The target was hypoxanthine phosphoribosyltransferase from Bacteroidota, possibly a single domain of the enzyme.

Target sequence: MQPHRLRLLFSKDQIEAAVGMLADQLNQRFAEKDPLFLVVMNGAYMFATDLLKQFIHPCTLAFIDVKSYSGTTRFVLDADSSRIPDLTNRHVVILEDIVDSGTTMAWLKKETAGCGAASVTSAALLNKLVPHEADADLYGLDVEDLFVVGYGLDLDGRYRNLPQIFELLQD

Starting nanobody, numbered sequentially along the chain: QVQLAESGGGLVQPGGSLRLSCSASGGIINFFQMGWYRQAPGKQRELVASIISYRRDVTNYADSVKGRFTISRDNVEKRVYLEMNNLKPEDTAVYYCNAGDILKSYWGQGTQVTVSS

A model of the two together, with the target as the first chain:
């Protein structure tokens, strides 16, 4: 039974179309680049899985956690930097579920370039239509300034496994 | 510079029909994500119908309009349509066309639809 607090924004088929479009662009752009895909956990796990199943060229894959505290993005990444592979001369592709404020994207772009990456490209499934500190290079779908859940996006760990994207309605 | 313009709004009796049209001008537009939204007085703007167009058109509808409204597009004429049938007073709102590409989202000025006796 679907909760009364969720309103459908993007169906499963619409998400598949957007992911397919992004996959085609990445295949075309990175055919001979041997990219390193850097997946921003946890929200991007469904997006990255569905996208990378459609990427047909050699690549490597890494996962990172990013935490933000009251106006800062730091610490957890730096404290656990041993999990991030060597980015020197790599074509890095950042995968994120949504760009909201853009703070995480801004930090990641700066850090990966500072590690000597040959190039840094970013793709996000969702573009929230608000001002961003930094934008992704590619977006799948535009969404209004709403609280969204599903397809990896959560409220306190809930709804993350839903195959569609919903607005969380507030009472 | 892309500009969207809605037309086809007006006053109609309950049970009637209207066809909204949205045209685009001022640039090369690849309509990947297109939609119709509406806003009634005192309410938030809500999605009515959308198309995601990649290899084929994939449509989505708000529950309140399923079976009554149909979104479609004409790639030759660069238009998006909303066929509205069996209109109800609750459908009264300003209807906005929305279209997006990789870099930007564009909105029309809106067209009024009023359903009343």
């Amino acid at each position: 039974m679907q909760p009364h607090r969720l309103r459908l924004l993007f169906s499963k088929d619409q998400i598949e179309a957007a992911v397919g479009m992004l996959a085609d662009q990445l295949n075309q752009r990175f055919a001979e680049k041997d990219p390193l895909f850097l997946v921003v956990m946890n929200g991007a796990y469904m997006f990255a899985t569905d996208l990378l199943k459609q990427f047909i060229h050699p690549c490597t894959l890494a996962f990172i956690d990013v935490k933000s505290y009251s106006g800062t993005t730091r610490f957890v990444l730096d404290a656990d930097s041993s999990r991030i592979p060597d980015l020197t001369n790599r074509h890095v592709v950042i995968l994120e579920d949504i760009v909201d404020s853009g703070t995480t994207m801004a930090w990641l772009k700066k850090e990966t370039a500072g590690c000597g990456a040959a190039s840094v490209t970013s793709a996000a499934l969702l573009n929230k239509l608000v001002p961003h500190e930094a934008d992704a290079d590619l977006y799948g779908l535009d969404v209004e300034d709403l609280f969204v859940v599903g397809y990896g996006l959560d409220l306190d760990g809930r709804y993350r496994n839903l195959p569609q994207i919903f607005e969380l309605l507030q009472d | 510079q892309v500009q969207l313009a809605e037309s086809g709004g007006g006053l109609v009796q309950p049970g009637g029909s209207l066809r909204l049209s949205c045209s685009a001008s001022g640039g090369i537009i690849n309509f990947f994500q297109m939609g119709w939204y509406r806003q009634a007085p005192g309410k938030q703007r809500e999605l009515v119908a959308s198309i995601i167009s990649y290899r084929r058109d994939v449509t989505n509808y708000a529950d309140s309009v399923k079976g009554r409204f149909t979104i479609s597009r004409d790639n030759v004429e660069k238009r998006v349509y909303l066929e509205m049938n069996n209109l109800k007073p609750e459908d009264t709102a300003v209807y906005y066309c929305n279209a997006g590409d990789i870099l930007k989202s564009y909105w029309g000025q809106g067209t009024q639809v009023t359903v009343s006796s």

Nothing was measured in the laboratory: all structures and effects on binding were computed predictions.

The first mutant changed the binder's aspartate 57 to isoleucine, in CDR2, and its predicted affinity fell far below that of the starting design, the initial reference. Asp57 had made no stable contact with the target, yet the mutant could not be placed on the target with confidence. The contacts did not explain this, although the aspartate may have supported the shape of the loop.

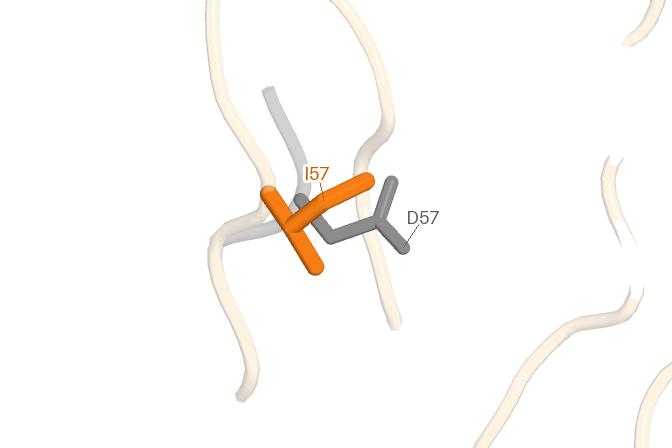
Aspartate 57 to isoleucine, with no target residue near enough to draw; close-ups show the old side chain in gray, the new one in orange and target residues in blue. The close-ups each come from a single predicted structure, whose polar contacts are dashed; only those that persist from model to model count as bonds in the text.

Taken alone, isoleucine 102 to asparagine, in CDR3, was predicted to bind more tightly than the reference. Ile102 had packed against the target's Leu138, whereas Asn102 only grazed its Met21 and Tyr139. These light contacts did not account for the gain, though a polar side chain may have suited this spot better. The mutant became the reference.

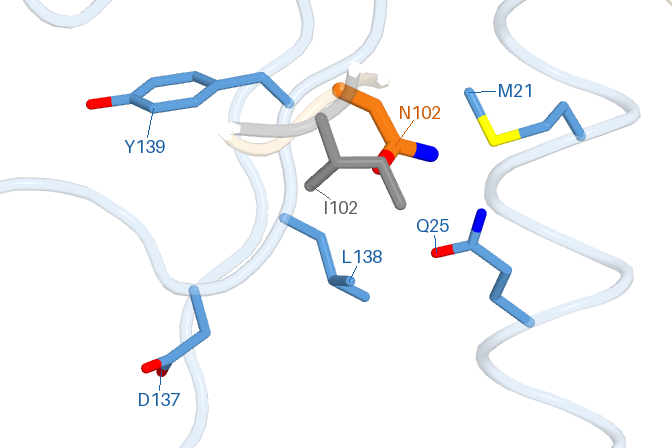
Isoleucine 102 to asparagine, with target Met21, Gln25, Asp137, Leu138 and Tyr139.

As a result of changing arginine 55 to serine, in CDR2, predicted affinity decreased sharply. Arg55 had formed a salt bridge with Asp24 on a target helix, which a short, uncharged serine could not replace. The mutant had no reliable bound position, suggesting that this charge pair helped anchor the loop.

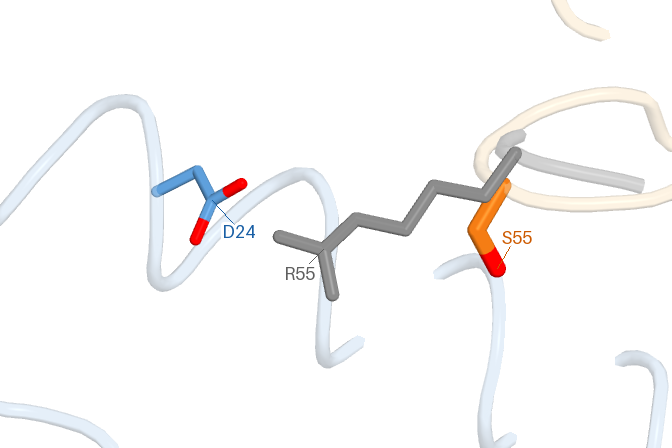
Arginine 55 to serine, with target Asp24.

Serine 50 to leucine, also in CDR2, was expected to improve binding. Ser50 had hydrogen-bonded to the target's Gln14. Leu50 kept a bond to that residue through its backbone and packed against Phe10 on a target strand, a nonpolar pairing that probably contributed to the gain. The binder also acquired hydrogen bonds from Asn60 to target Gln14 and from Asn102 to the backbone of target Tyr139. This mutant, carrying Leu50 and Asn102, became the reference.

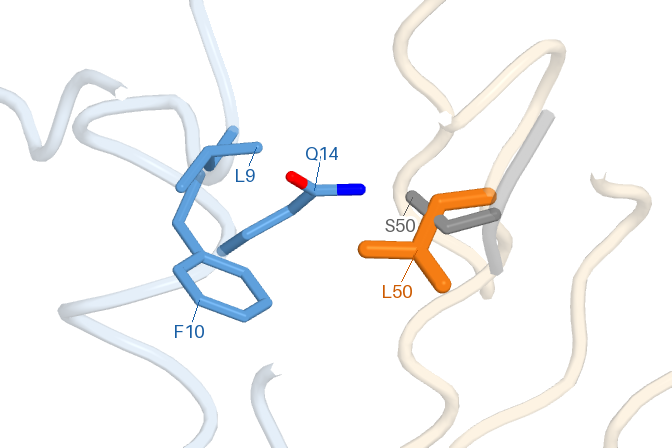
Serine 50 to leucine, with target Leu9, Phe10 and Gln14.

For the reversion of asparagine 102 to isoleucine, the prediction was much weaker binding. Asn102 had by then been packing on the target's Tyr139 and hydrogen-bonding to the backbone of Tyr139 and Gly140. Isoleucine returned to target Leu138, and the binder's Tyr54 gained contact with target Gly20, but neither apparently made up for losing an amide able to pair with the loop's backbone.

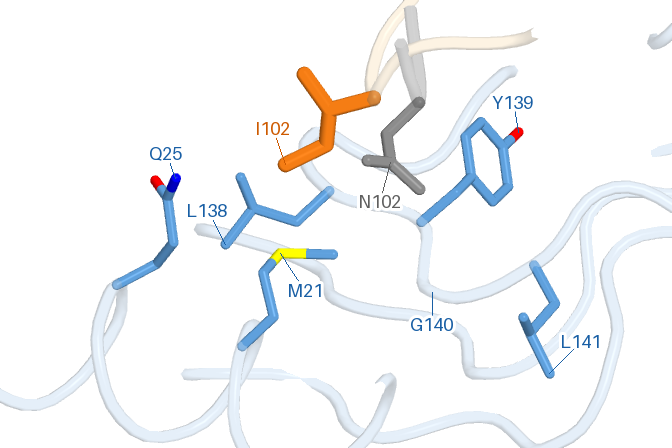
Asparagine 102 to isoleucine, with target Met21, Gln25, Leu138, Tyr139, Gly140 and Leu141.

When the binder carried glycine 100 to asparagine, in CDR3, its predicted affinity held roughly steady. Gly100 had only brushed the target's Asp142; Asn100 packed against it, and the binder's Asn102 gained hydrogen bonds to it. However, Asn102 lost its bond to the target's Tyr139 backbone, and framework residues Tyr37 and Leu47 lost their packing on target Glu144 and Leu9, respectively. Gains and losses appeared to cancel, and the glycine was kept.

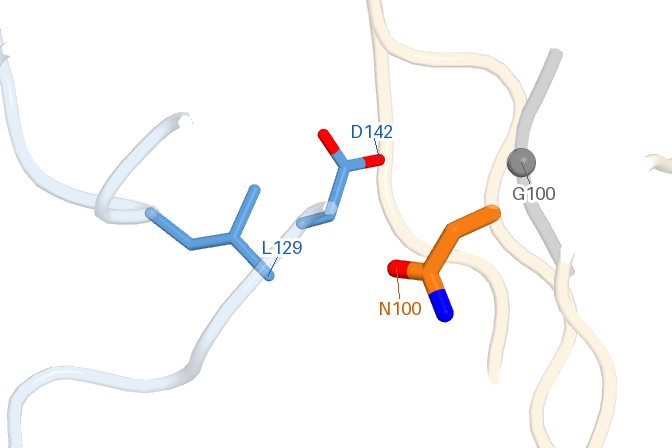
Glycine 100 to asparagine, with target Leu129 and Asp142.

On its own, asparagine 102 to leucine was modelled as binding less tightly than the reference. Leu102 packed against the target's Met21 and Leu141 and made a backbone hydrogen bond to Asp142, but gave up the bonds to the Tyr139 and Gly140 backbone. The binder's Tyr37 also lost contact with target Glu144. As with isoleucine, nonpolar packing seemed a poor substitute for the amide.

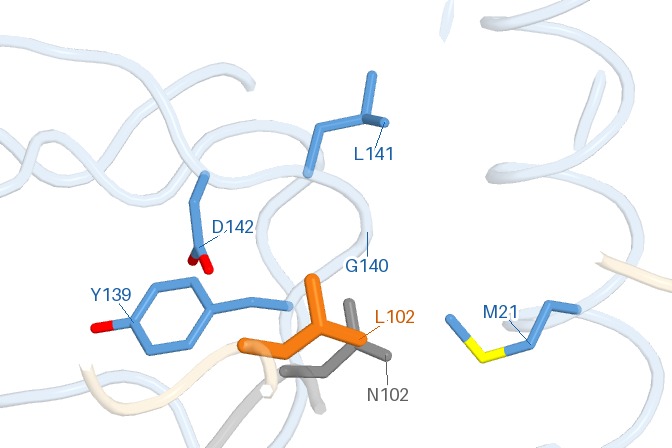
Asparagine 102 to leucine, with target Met21, Tyr139, Gly140, Leu141 and Asp142.

With the change of tyrosine 54 to phenylalanine, in CDR2, computed affinity decreased. Tyr54 had rested on the target's Met21 and Asp24 and hydrogen-bonded to Asp24. Phe54 lay more broadly along the helix, adding Ala17 and Gly20, and the binder's Asn102 gained packing on target Met21. Phenylalanine lacks the hydroxyl, however, and the bond to the acid was probably worth more than the extra packing.

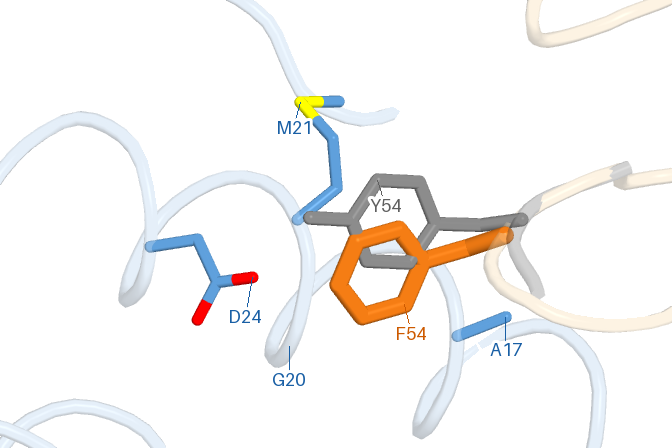
Tyrosine 54 to phenylalanine, with target Ala17, Gly20, Met21 and Asp24.

Glycine 100 to histidine was expected to weaken binding greatly. Where glycine had made almost no contact, His100 packed on the target's Tyr139 and Asp142 and hydrogen-bonded to its Gly140 backbone. The binder's Phe32, Tyr54 and Asn102 also gained packing on the target helix. Yet binder Glu46 lost its salt bridge to target Arg7, Leu47 came off target Leu9, and Leu50 lost its backbone bond to target Gln14. The bulky ring may have shifted the binder away from these partners.

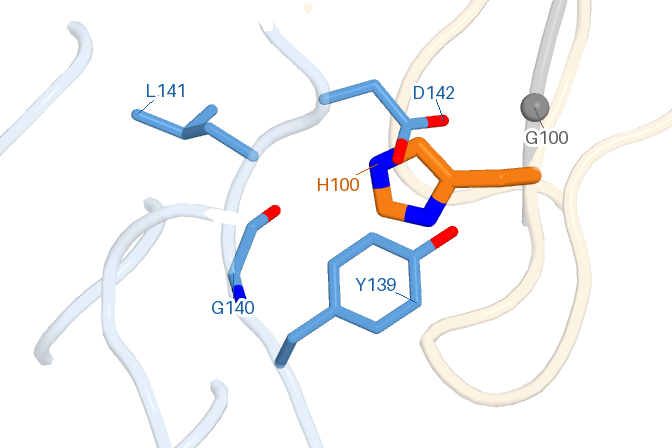
Glycine 100 to histidine, with target Tyr139, Gly140, Leu141 and Asp142.

For leucine 50 to glycine, predicted binding was far down. Leu50 had packed on the target's Phe10 and bonded to Gln14 through its backbone; with glycine, no dependable complex emerged. Removing the side chain probably left a gap beside Phe10 and may have loosened the binder's backbone.

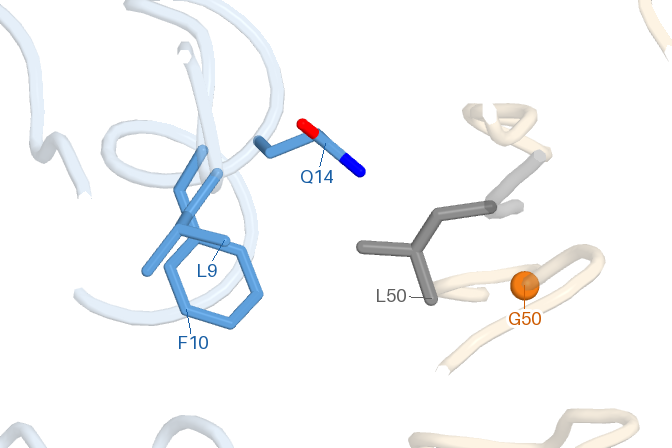
Leucine 50 to glycine, with target Leu9, Phe10 and Gln14.

When the binder carried glycine 100 to methionine, its predicted affinity fell steeply. The glycine's faint contact with target Asp142 gave way to a binding arrangement too uncertain to interpret. Together with the histidine result, this suggested little room here for a large side chain.

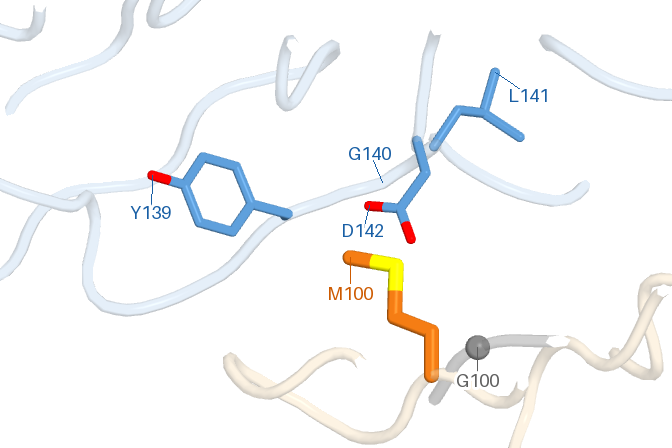
Glycine 100 to methionine, with target Tyr139, Gly140, Leu141 and Asp142.

Taken alone, arginine 56 to glutamine, in CDR2, was predicted to bind less tightly than the reference. Arg56 had just reached the target's Asp13, and Gln56 made no lasting contact. The binder's Phe32, Tyr54 and Asn102 gained packing on the target helix, but Leu47 lost target Leu9 and Asn60 lost its hydrogen bond to target Gln14. A positive charge near Asp13 may have helped even without a salt bridge.

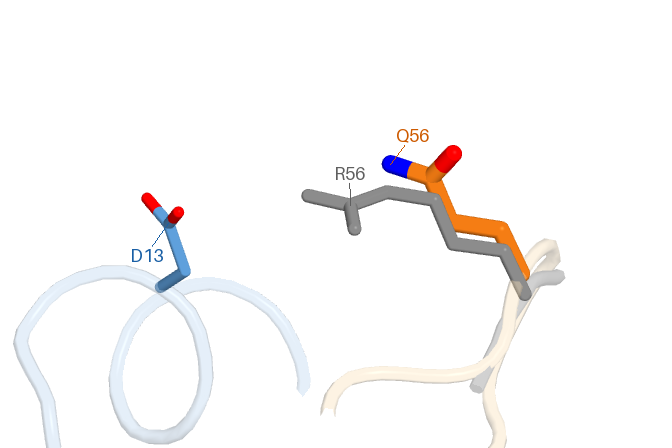
Arginine 56 to glutamine, with target Asp13.

As a result of changing phenylalanine 32 to tyrosine, in CDR1, predicted affinity increased. Phe32 had packed against the target's Ala18, Met21 and Leu141. Tyr32 kept only Met21 but hydrogen-bonded to the backbone of target Gly140, while the binder's Asn102 gained packing on Met21. As at position 54, a hydroxyl with a partner seemed to outweigh broader packing. The mutant became the reference, with Tyr32 joining Leu50 and Asn102.

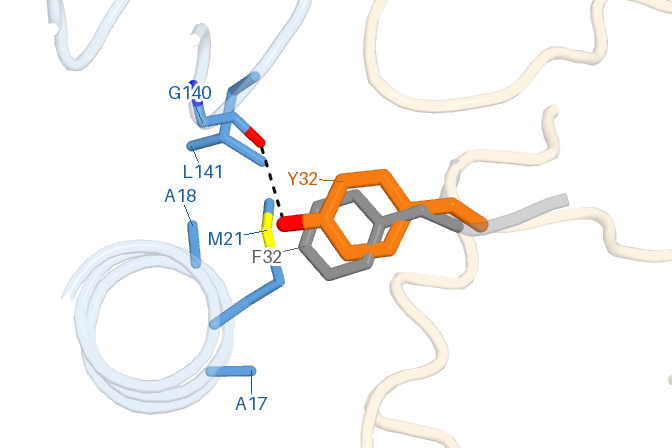
Phenylalanine 32 to tyrosine, with target Ala17, Ala18, Met21, Gly140 and Leu141.

Glycine 100 to asparagine, repeated on this reference, was expected to weaken binding severely. Gly100 now had no stable contact, and Asn100 again packed on the target's Asp142. No lost contact explained the drop. The same mutation had been neutral alongside Phe32, so Tyr32, bonded to the same stretch of the target, may have left less room to adjust.

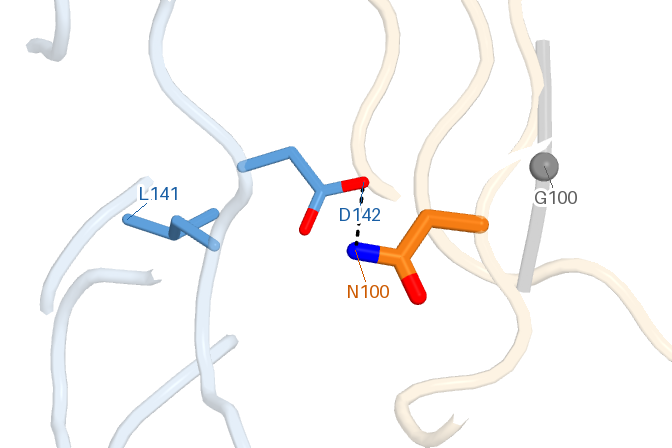
Glycine 100 to asparagine, with target Leu141 and Asp142.

For arginine 56 to lysine, predicted binding was essentially flat. Lys56 did not keep the arginine's marginal contact with target Asp13 but, unlike glutamine, preserved the positive charge. This suggested that the charge mattered more than the contact, although the two mutations were tested on different references. Arg56 was retained.

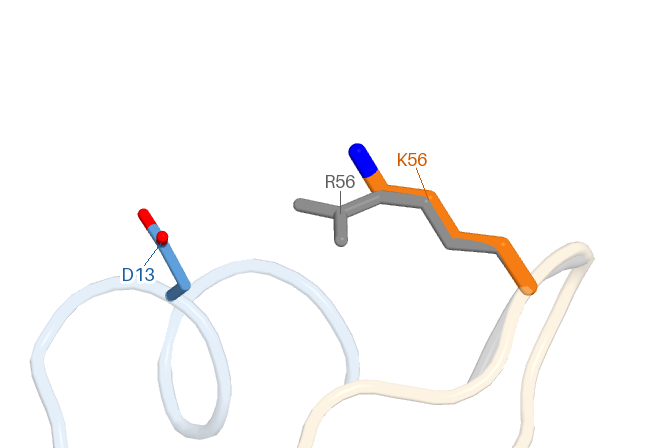
Arginine 56 to lysine, with target Asp13.

When the binder carried isoleucine 52 to valine, in CDR2, its predicted affinity fell. Both side chains packed against the target's Gln14 and Leu141, and the binder's Tyr54 gained contact with target Gly20. The contacts gave no clear reason, but valine, one carbon smaller, may have filled the space less snugly. Ile52 was retained.

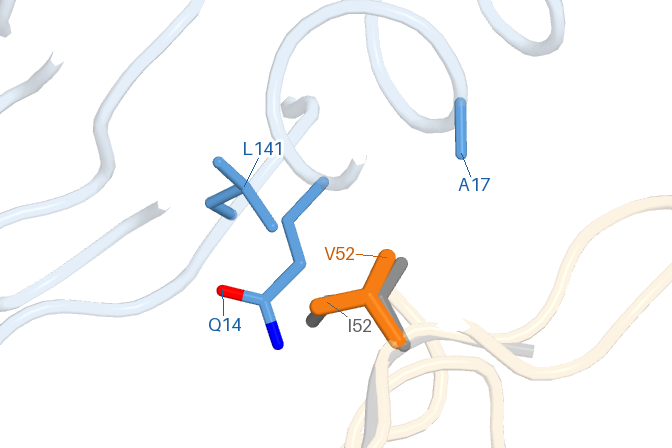
Isoleucine 52 to valine, with target Gln14, Ala17 and Leu141.

The best design combined phenylalanine 32 to tyrosine, serine 50 to leucine and isoleucine 102 to asparagine. It was predicted to bind far better than the starting nanobody, with a confidently modelled interface.

Final sequence: QVQLAESGGGLVQPGGSLRLSCSASGGIINFYQMGWYRQAPGKQRELVALIISYRRDVTNYADSVKGRFTISRDNVEKRVYLEMNNLKPEDTAVYYCNAGDNLKSYWGQGTQVTVSS

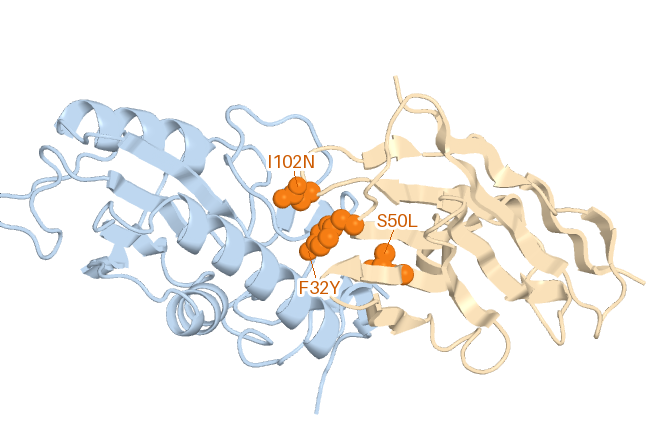
The whole final complex, with the target in pale blue, the binder in pale orange and side chains that differ from the start as orange spheres.

Overall, the predictions favored a binder that paired snug packing with well-placed polar groups. Near the target's Phe10, Gln14 and Leu141, they favored full-sized aliphatic side chains, Leu50 and Ile52. At the target's Asp24, they favored both a salt bridge from Arg55 and a hydrogen bond from Tyr54. Between target Met21 and the Tyr139–Gly140 loop, they preferred tyrosine at binder position 32 and asparagine at 102, although Asn102 finally just packed on Met21. Position 56, near target Asp13, appeared to need a positive charge.

Other binder contacts supported the modelled interface but were not varied: Gln33 with target Asp142; Tyr37, Arg45 and Trp107 with target Glu144; Glu46 with target Arg7; Leu47 with target Leu9; and Val58 and Asn60 around target Gln14. The predictions argued against shrinking binder residues 50 or 52, removing the partners of target Asp24, placing isoleucine or leucine at 102, swapping Asp57 for isoleucine, or adding bulk at Gly100, even where this created new contacts.